Fitting a minibinder into the cleft of a Friedmanniella matrixin

A glutamate flanked by histidines marks the site we are looking at, on a matrixin from Friedmanniella. In this family of proteases, that arrangement is the familiar zinc-binding catalytic motif. Every structure and binding effect here was inferred by computation, and none was observed in an experiment.

The target sequence, possibly one domain of the protein: MRTSLVALASFLTVLASSLLTTPGAEAAITSVYWPEDVVYVQDLTAGLRTADGSPVWPVKAAAERWDDANPVDFRYTTKACPTGAQCVVVRQAELAAPVVGSGATGRSGPDIVSAAVVLDTTFGRTNGPTRRRNVVCHELGHTLGLQHSPGSCMTSHVTDERYPSKADIKNLVALYGHR

The starting binder, a 68-residue miniprotein: DEDLENLEKSFENFLEFFKDILFPFKEKKRKGKKEFEFEMNLYGFPGTDELEEMKEMLQEYLEKMQKV

The binder laid a strand alongside the target's stretch from Val100 to Arg107, near the motif's His138, Glu139 and His142. Its first helix covered the neighbouring sheet, and its second reached the target's Pro98 and Val99. A script chose the mutations, all in the binder, and made each trial on the best design so far, which we'll call the incumbent.

We began with L22F. In the first helix, Leu22 had rested against the target's Ala104, Thr105, Ser114 and Ala115. The variant showed improved predicted binding and became the incumbent. Curiously, Phe22 made no steady contact. The binder shifted, bringing its Phe14 onto the target's Val99 and its Phe17 onto Ala93, so the benefit may have come from reseating the helix.

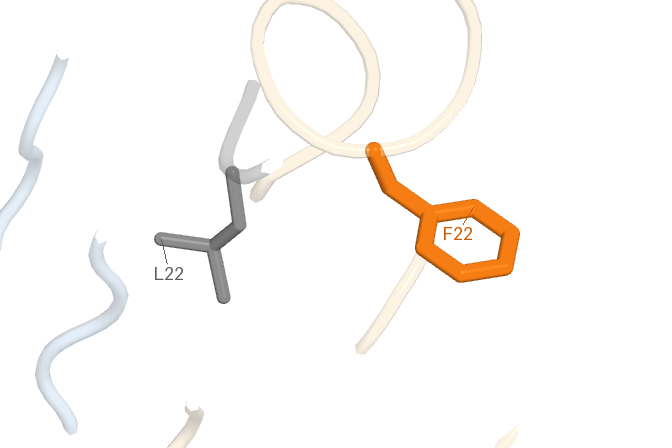
L22F with the old binder overlaid on the new pose, old side chain gray and new orange; target residues, blue in these close-ups, are too distant to appear. These views use one predicted model apiece and draw its polar contacts as dashes; only those that persist from model to model count as bonds in the text.

Next came E35K and E50D. Glu35, in a loop, had a backbone hydrogen bond with the target's Gly109, and Glu50, in the second helix, leaned on its Pro98. With both introduced, predicted affinity fell. Lys35 only grazed the target and Asp50 lost touch. A positive charge near the target's Arg107, or a shorter reach toward Pro98, could have been responsible.

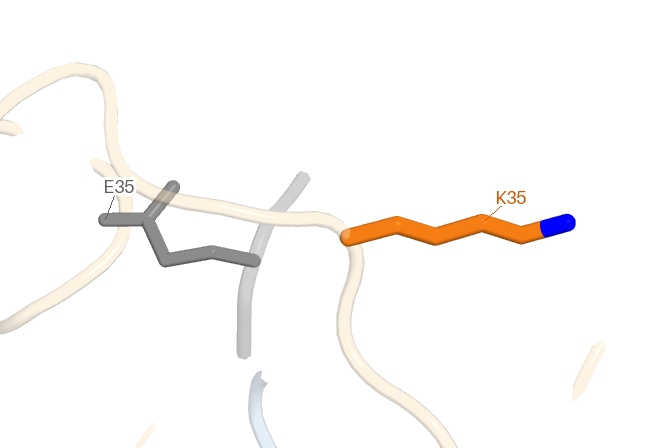
E35K with the old binder overlaid on the new pose, and no target residue near enough to draw.

Then we had E39D and T48I. On the strand, Glu39 formed a salt bridge with the target's Arg107, while Thr48, in a loop, brushed its Pro98. Predicted affinity stood below the incumbent's. Asp39 kept the backbone bond to the target's Thr105 but lost the salt bridge, plausibly for being a carbon shorter, and Ile48 found no lasting partner.

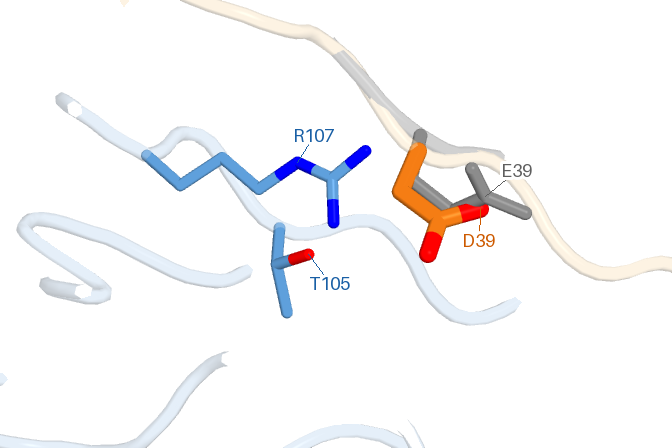
E39D with the target's Thr105 and Arg107.

The next trial combined Y43L and G44L. At the strand's end, Tyr43 sat among the target's Val135, His138 and His157, and Gly44 bonded to the backbone of its Val158. The takeaway was that predicted binding deteriorated sharply, with no reliable pose to inspect. Leucine may have filled the ring's pocket poorly, or crowded a turn that needed glycine's flexibility.

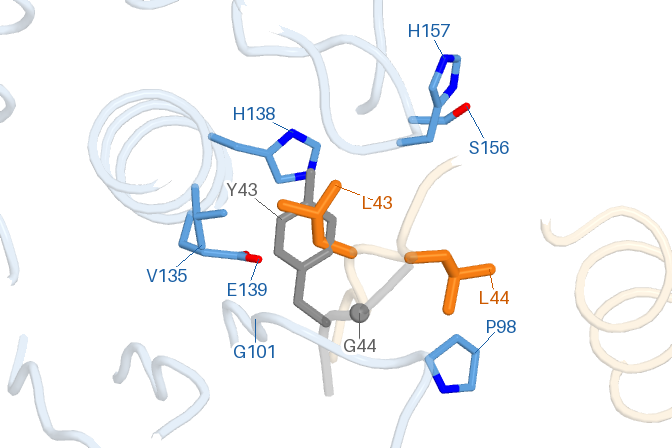
Y43L and G44L with target residues including Val135, His138 and His157.

F18T was paired with L51Q. Phe18, in the first helix, spread over the target's Ser102 to Ala104 and Ala116 to Val118, and Leu51, in the second, touched its Pro98. This variant's computed binding was far weaker than the incumbent's. Thr18 reached only Ala116, and Gln51 let go of Pro98. Both changes removed hydrophobic surface, a likely cost.

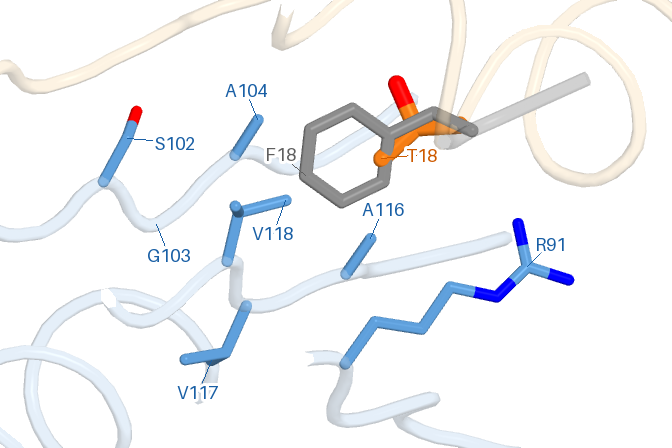
F18T with target residues including Ser102, Ala104, Ala116 and Val118.

Two mutations then returned together, E39D and L51Q, replacing the binder's partners for the target's Arg107 and Pro98. Modelled in complex, the variant seemed a much weaker binder. Again the salt bridge and the leucine contact disappeared. Both pairings containing L51Q had fared very badly, which cast suspicion on it without isolating it.

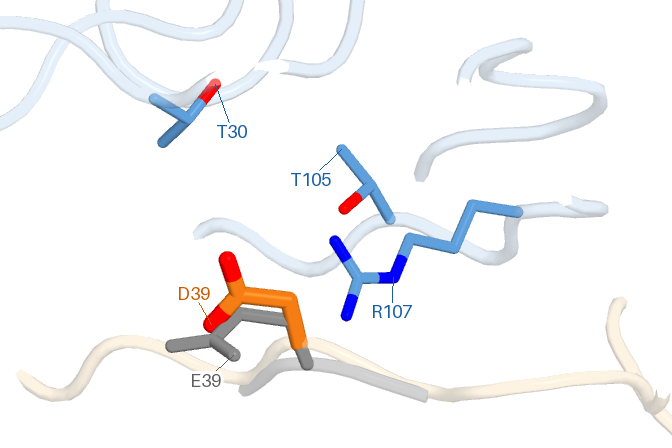
E39D with the target's Thr30, Thr105 and Arg107.

Now consider F14R and Y43T. Phe14, in the first helix, lay against the target's Leu95 and Val99, and Tyr43 occupied the pocket beside its His138. The variant showed reduced predicted binding. Arg14 touched only Ala96. Thr43 hydrogen-bonded to the target's His138 and Glu139 but lost Val135 and Ser156 to Val158. The new polar bonds apparently could not repay the loss of both rings.

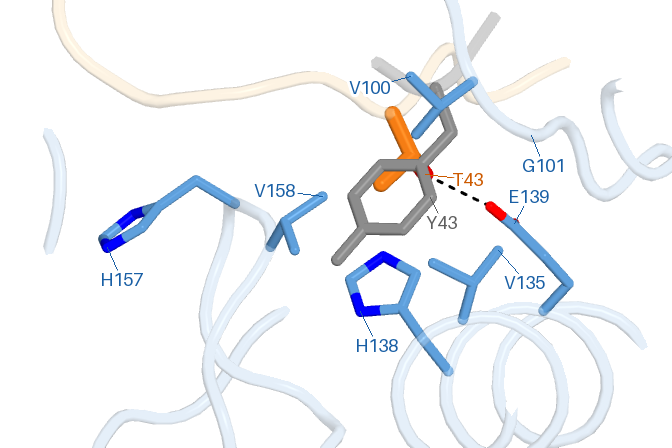
Y43T with target residues including Val135, His138, Glu139 and His157.

After that came F18W and P46T. Phe18 covered the target's sheet around Ala104 and Val118, and Pro46, in the loop after the strand, rested on its His157. With these introduced, modelled affinity dropped. Despite its size, Trp18 retained only Ala104, and Thr46 merely skimmed the surface. Perhaps the larger ring could not lie flat, though losing proline's rigidity might also have mattered.

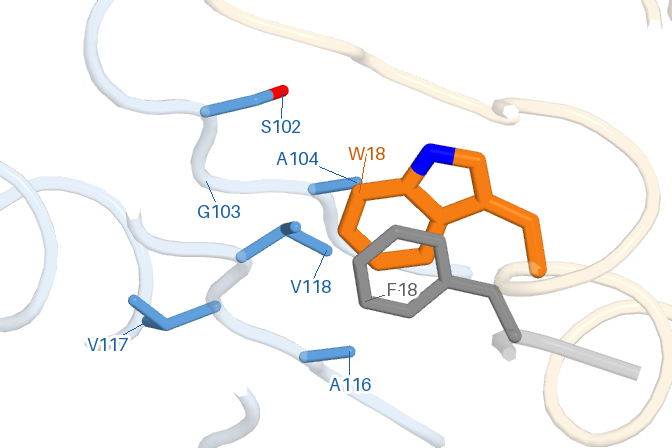
F18W with the target's Ser102 to Ala104 and Ala116 to Val118.

I21W arrived with E52Y. Ile21, in the first helix, nestled against the target's Ala104 and Ser114 to Ala116, whereas Glu52, in the second, had no steady contact. Predicted affinity ended far below the incumbent's. Trp21 lost both Ala104 and Ala116, and Tyr52 gained nothing. The tryptophan may have been too bulky, but it was not tested alone.

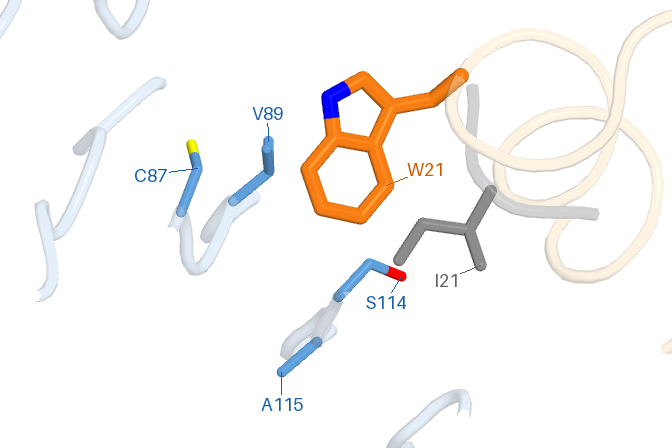
I21W with the old binder overlaid on the new pose, beside the target's Cys87, Val89, Ser114 and Ala115.

E52D then shortened that same non-contacting glutamate. The prediction here was that binding deteriorated. Asp52 also stayed clear of the target, so the contacts offered no explanation. Aspartate generally suits helices less well than glutamate, which is one possibility.

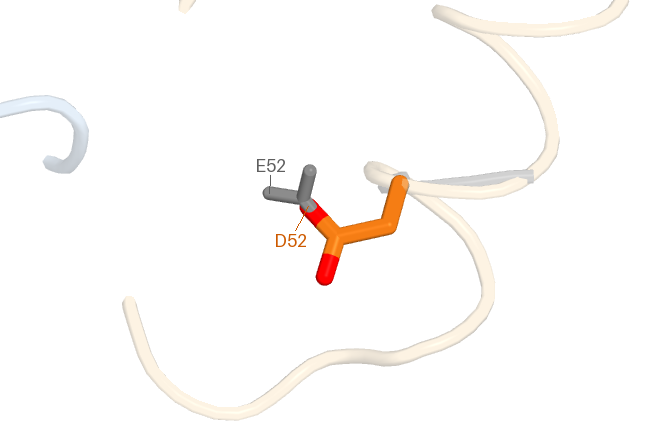
E52D with the old binder overlaid on the new pose, and no target residue within drawing range.

We moved to S10F and P46Y. Ser10, in the first helix, just reached the target's Ala96, and Pro46 lay on its His157. This variant's predicted binding was much weaker than the incumbent's. Phe10 did settle on Ala96, but Tyr46 hardly met His157, and the binder's Phe14 slipped off Val99. The added bulk may have displaced better contacts than it made.

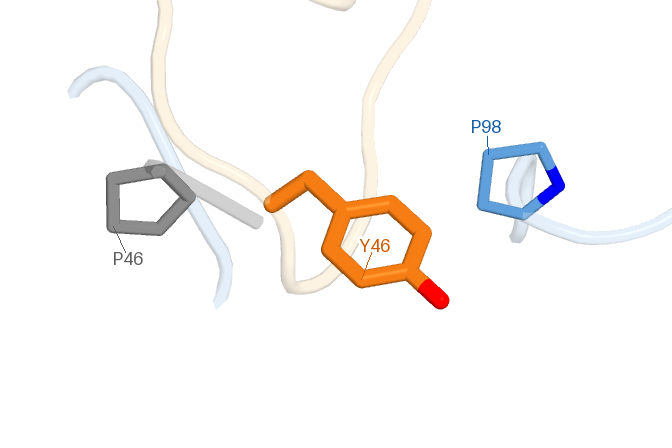
P46Y with the old binder overlaid on the new pose, beside the target's Pro98.

M54Y changed a second-helix methionine that touched the target's Val99. In the model, the variant appeared to be a far weaker binder. No trustworthy pose emerged, so we can only speculate that a rigid ring failed to fit where a flexible chain had.

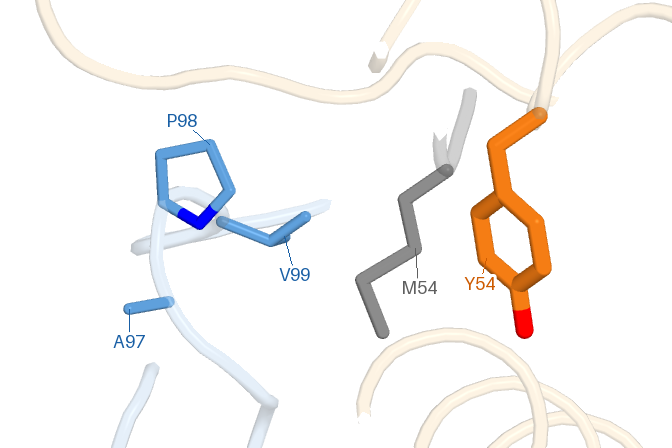
M54Y with the target's Ala97, Pro98 and Val99.

The next pair was F17Y and E37I. Phe17, in the first helix, touched the target's Ala93, Leu95 and Val118, and Glu37, on the strand, shared a backbone bond with its Arg107. The variant showed greatly improved predicted binding and became the incumbent, carrying both mutations forward with L22F. Tyr17 gave up Val118 but gained a hydrogen bond to the backbone of the target's Glu94. Ile37 kept its backbone bond and added packing against Arg107. A hydroxyl with a partner and a branched residue suited to strands were both plausible contributors, and we cannot divide the credit.

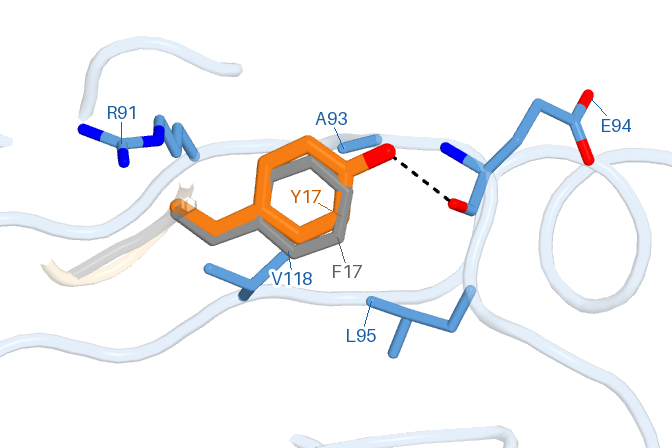
F17Y with the target's Arg91, Ala93, Glu94, Leu95 and Val118.

K64E reversed a charge late in the second helix, where Lys64 had no steady target contact. With it introduced, computed affinity fell steeply. Glu64 made no contact either, yet the pose moved and the binder's Phe14 left the target's Ala96 and Val99. The contacts did not reveal why, although the binder was already rich in acidic residues.

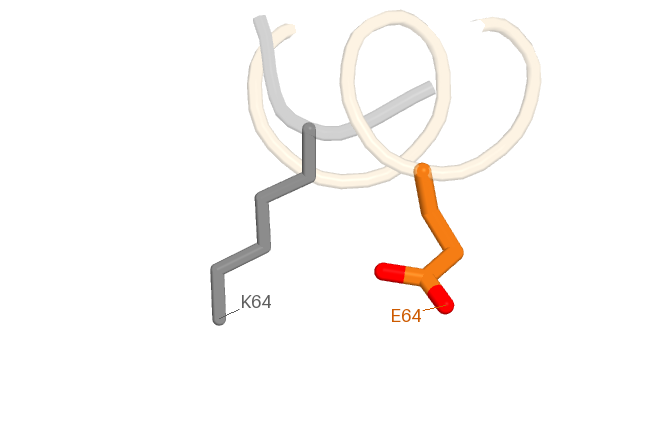
K64E, with no target residue close enough to show.

Then came N41D and G47D. On the strand, Asn41 hydrogen-bonded to the target's Glu139 and lay against its His142, while Gly47, in a loop, had no steady partner. Predicted affinity stood far below the incumbent's. Asp41 bonded to the target's His138, His142 and His148, but put a negative charge beside Glu139. Repulsion there was a plausible cause, though Asp47, still out of contact, could have strained the loop.

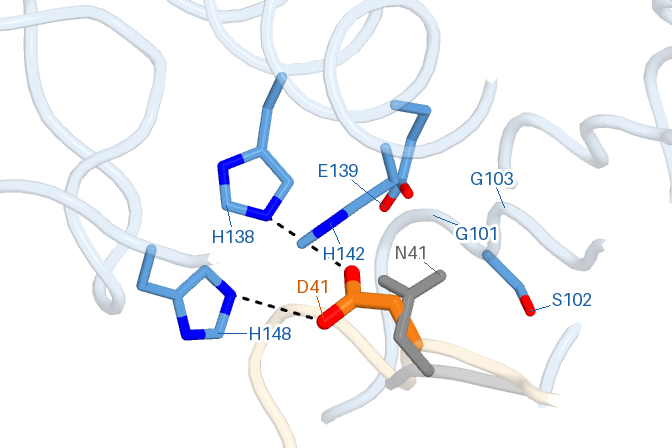
N41D with target residues including His138, Glu139, His142 and His148.

Y43F was combined with M65I. Besides filling its pocket, Tyr43 hydrogen-bonded to the target's Asn134 and the backbone of its His157. Met65, in the second helix, had no steady contact. The upshot was that predicted binding worsened. Phe43 preserved the packing but lost those hydrogen bonds, and Ile65 stayed away from the target. This trial alone could not say which mattered.

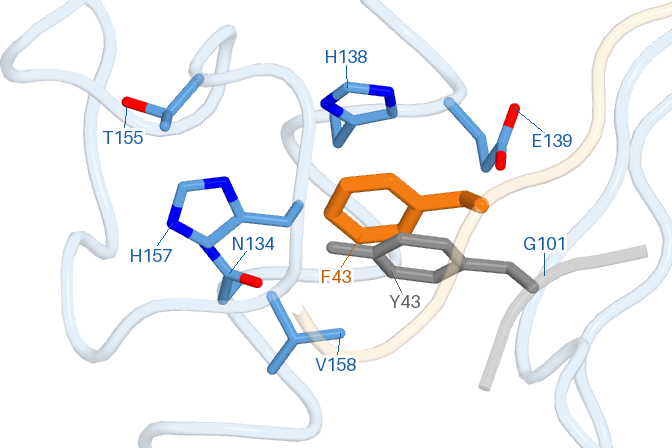
Y43F with target residues including Asn134, His138 and His157.

Y43F was also tried by itself, removing just the hydroxyl from the ring beside the target's His138. Its predicted binding was about on par with the incumbent's, and the incumbent stayed. Phe43 again kept the packing and backbone pairing. That suggested the hydroxyl was dispensable, and pointed to M65I in the previous decline, perhaps through the binder's own fold.

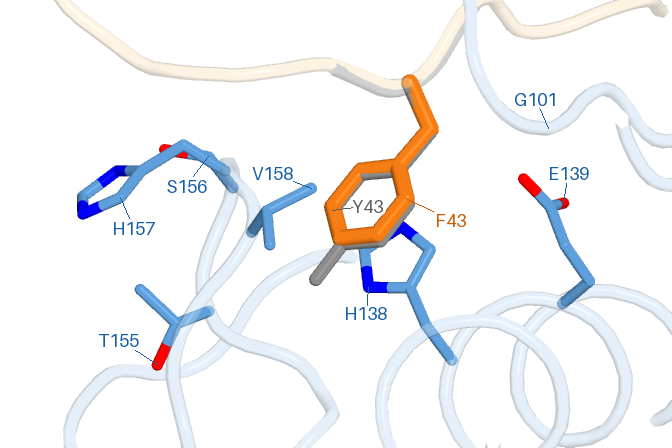
Y43F with target residues including Gly101, His138 and Ser156 to Val158.

E8K reversed a charge early in the first helix, where Glu8 had no steady target contact. Modelled with the target, the variant seemed a far weaker binder. It yielded no dependable pose, and no direct contact of Glu8 could account for that.

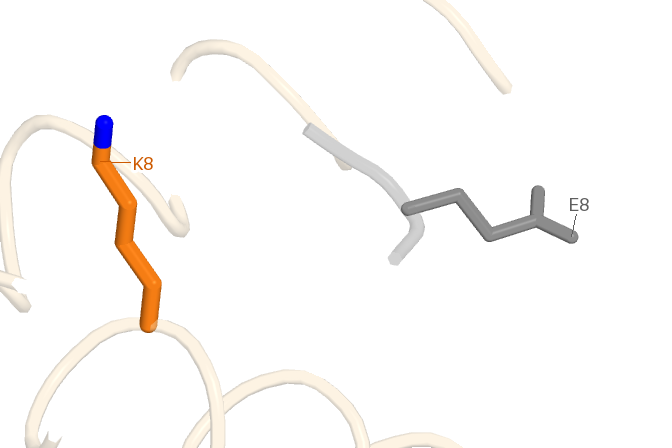
E8K laid onto the earlier design's pose, with no target residue near enough to draw.

That left the design carrying L22F, F17Y and E37I as the overall best, with a confidently modelled interface and predicted binding far better than at the start.

Its sequence: DEDLENLEKSFENFLEYFKDIFFPFKEKKRKGKKEFIFEMNLYGFPGTDELEEMKEMLQEYLEKMQKV

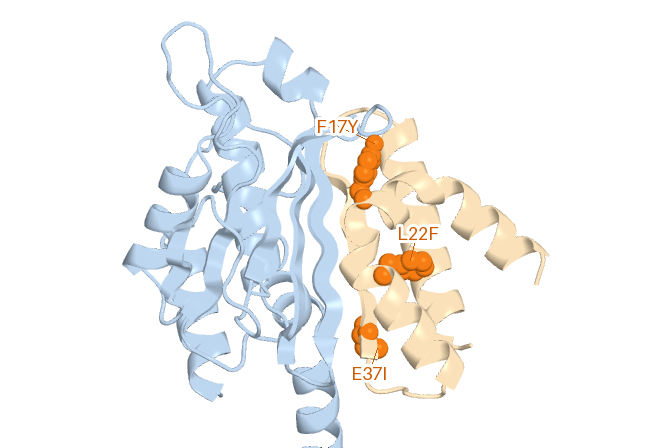
The whole final complex, with the target pale blue, the binder pale orange and the side chains that differ from the start as orange spheres.

So what does this target want? The predictions favor a binder strand that pairs with the target's backbone from Val100 to Arg107. On that strand, they favor a neutral asparagine at 41 facing the target's Glu139, and an aromatic ring at 43 beside its His138, with tyrosine and phenylalanine about equal. Glutamate at 39, glycine at 44 and proline at 46 look worth keeping, although they were only changed in pairs.

In the binder's first helix, the predictions favor hydrophobic side chains of matched size: Phe14 on the target's Leu95 and Val99, Phe18 across its sheet, and Ile21 by its Ala116. Phe22 seemed to help indirectly, and Tyr17 did well together with Ile37 on the strand. In the second helix, they favor Leu51 and Met54 against the target's Pro98 and Val99.

They argue against extra bulk at binder positions 18, 21 and 54, against trading hydrophobic contacts for polar ones, and against an acid next to the target's Glu139. Nor were positions outside the interface free to change, since single mutations at 8, 52 and 64 each weakened predicted binding.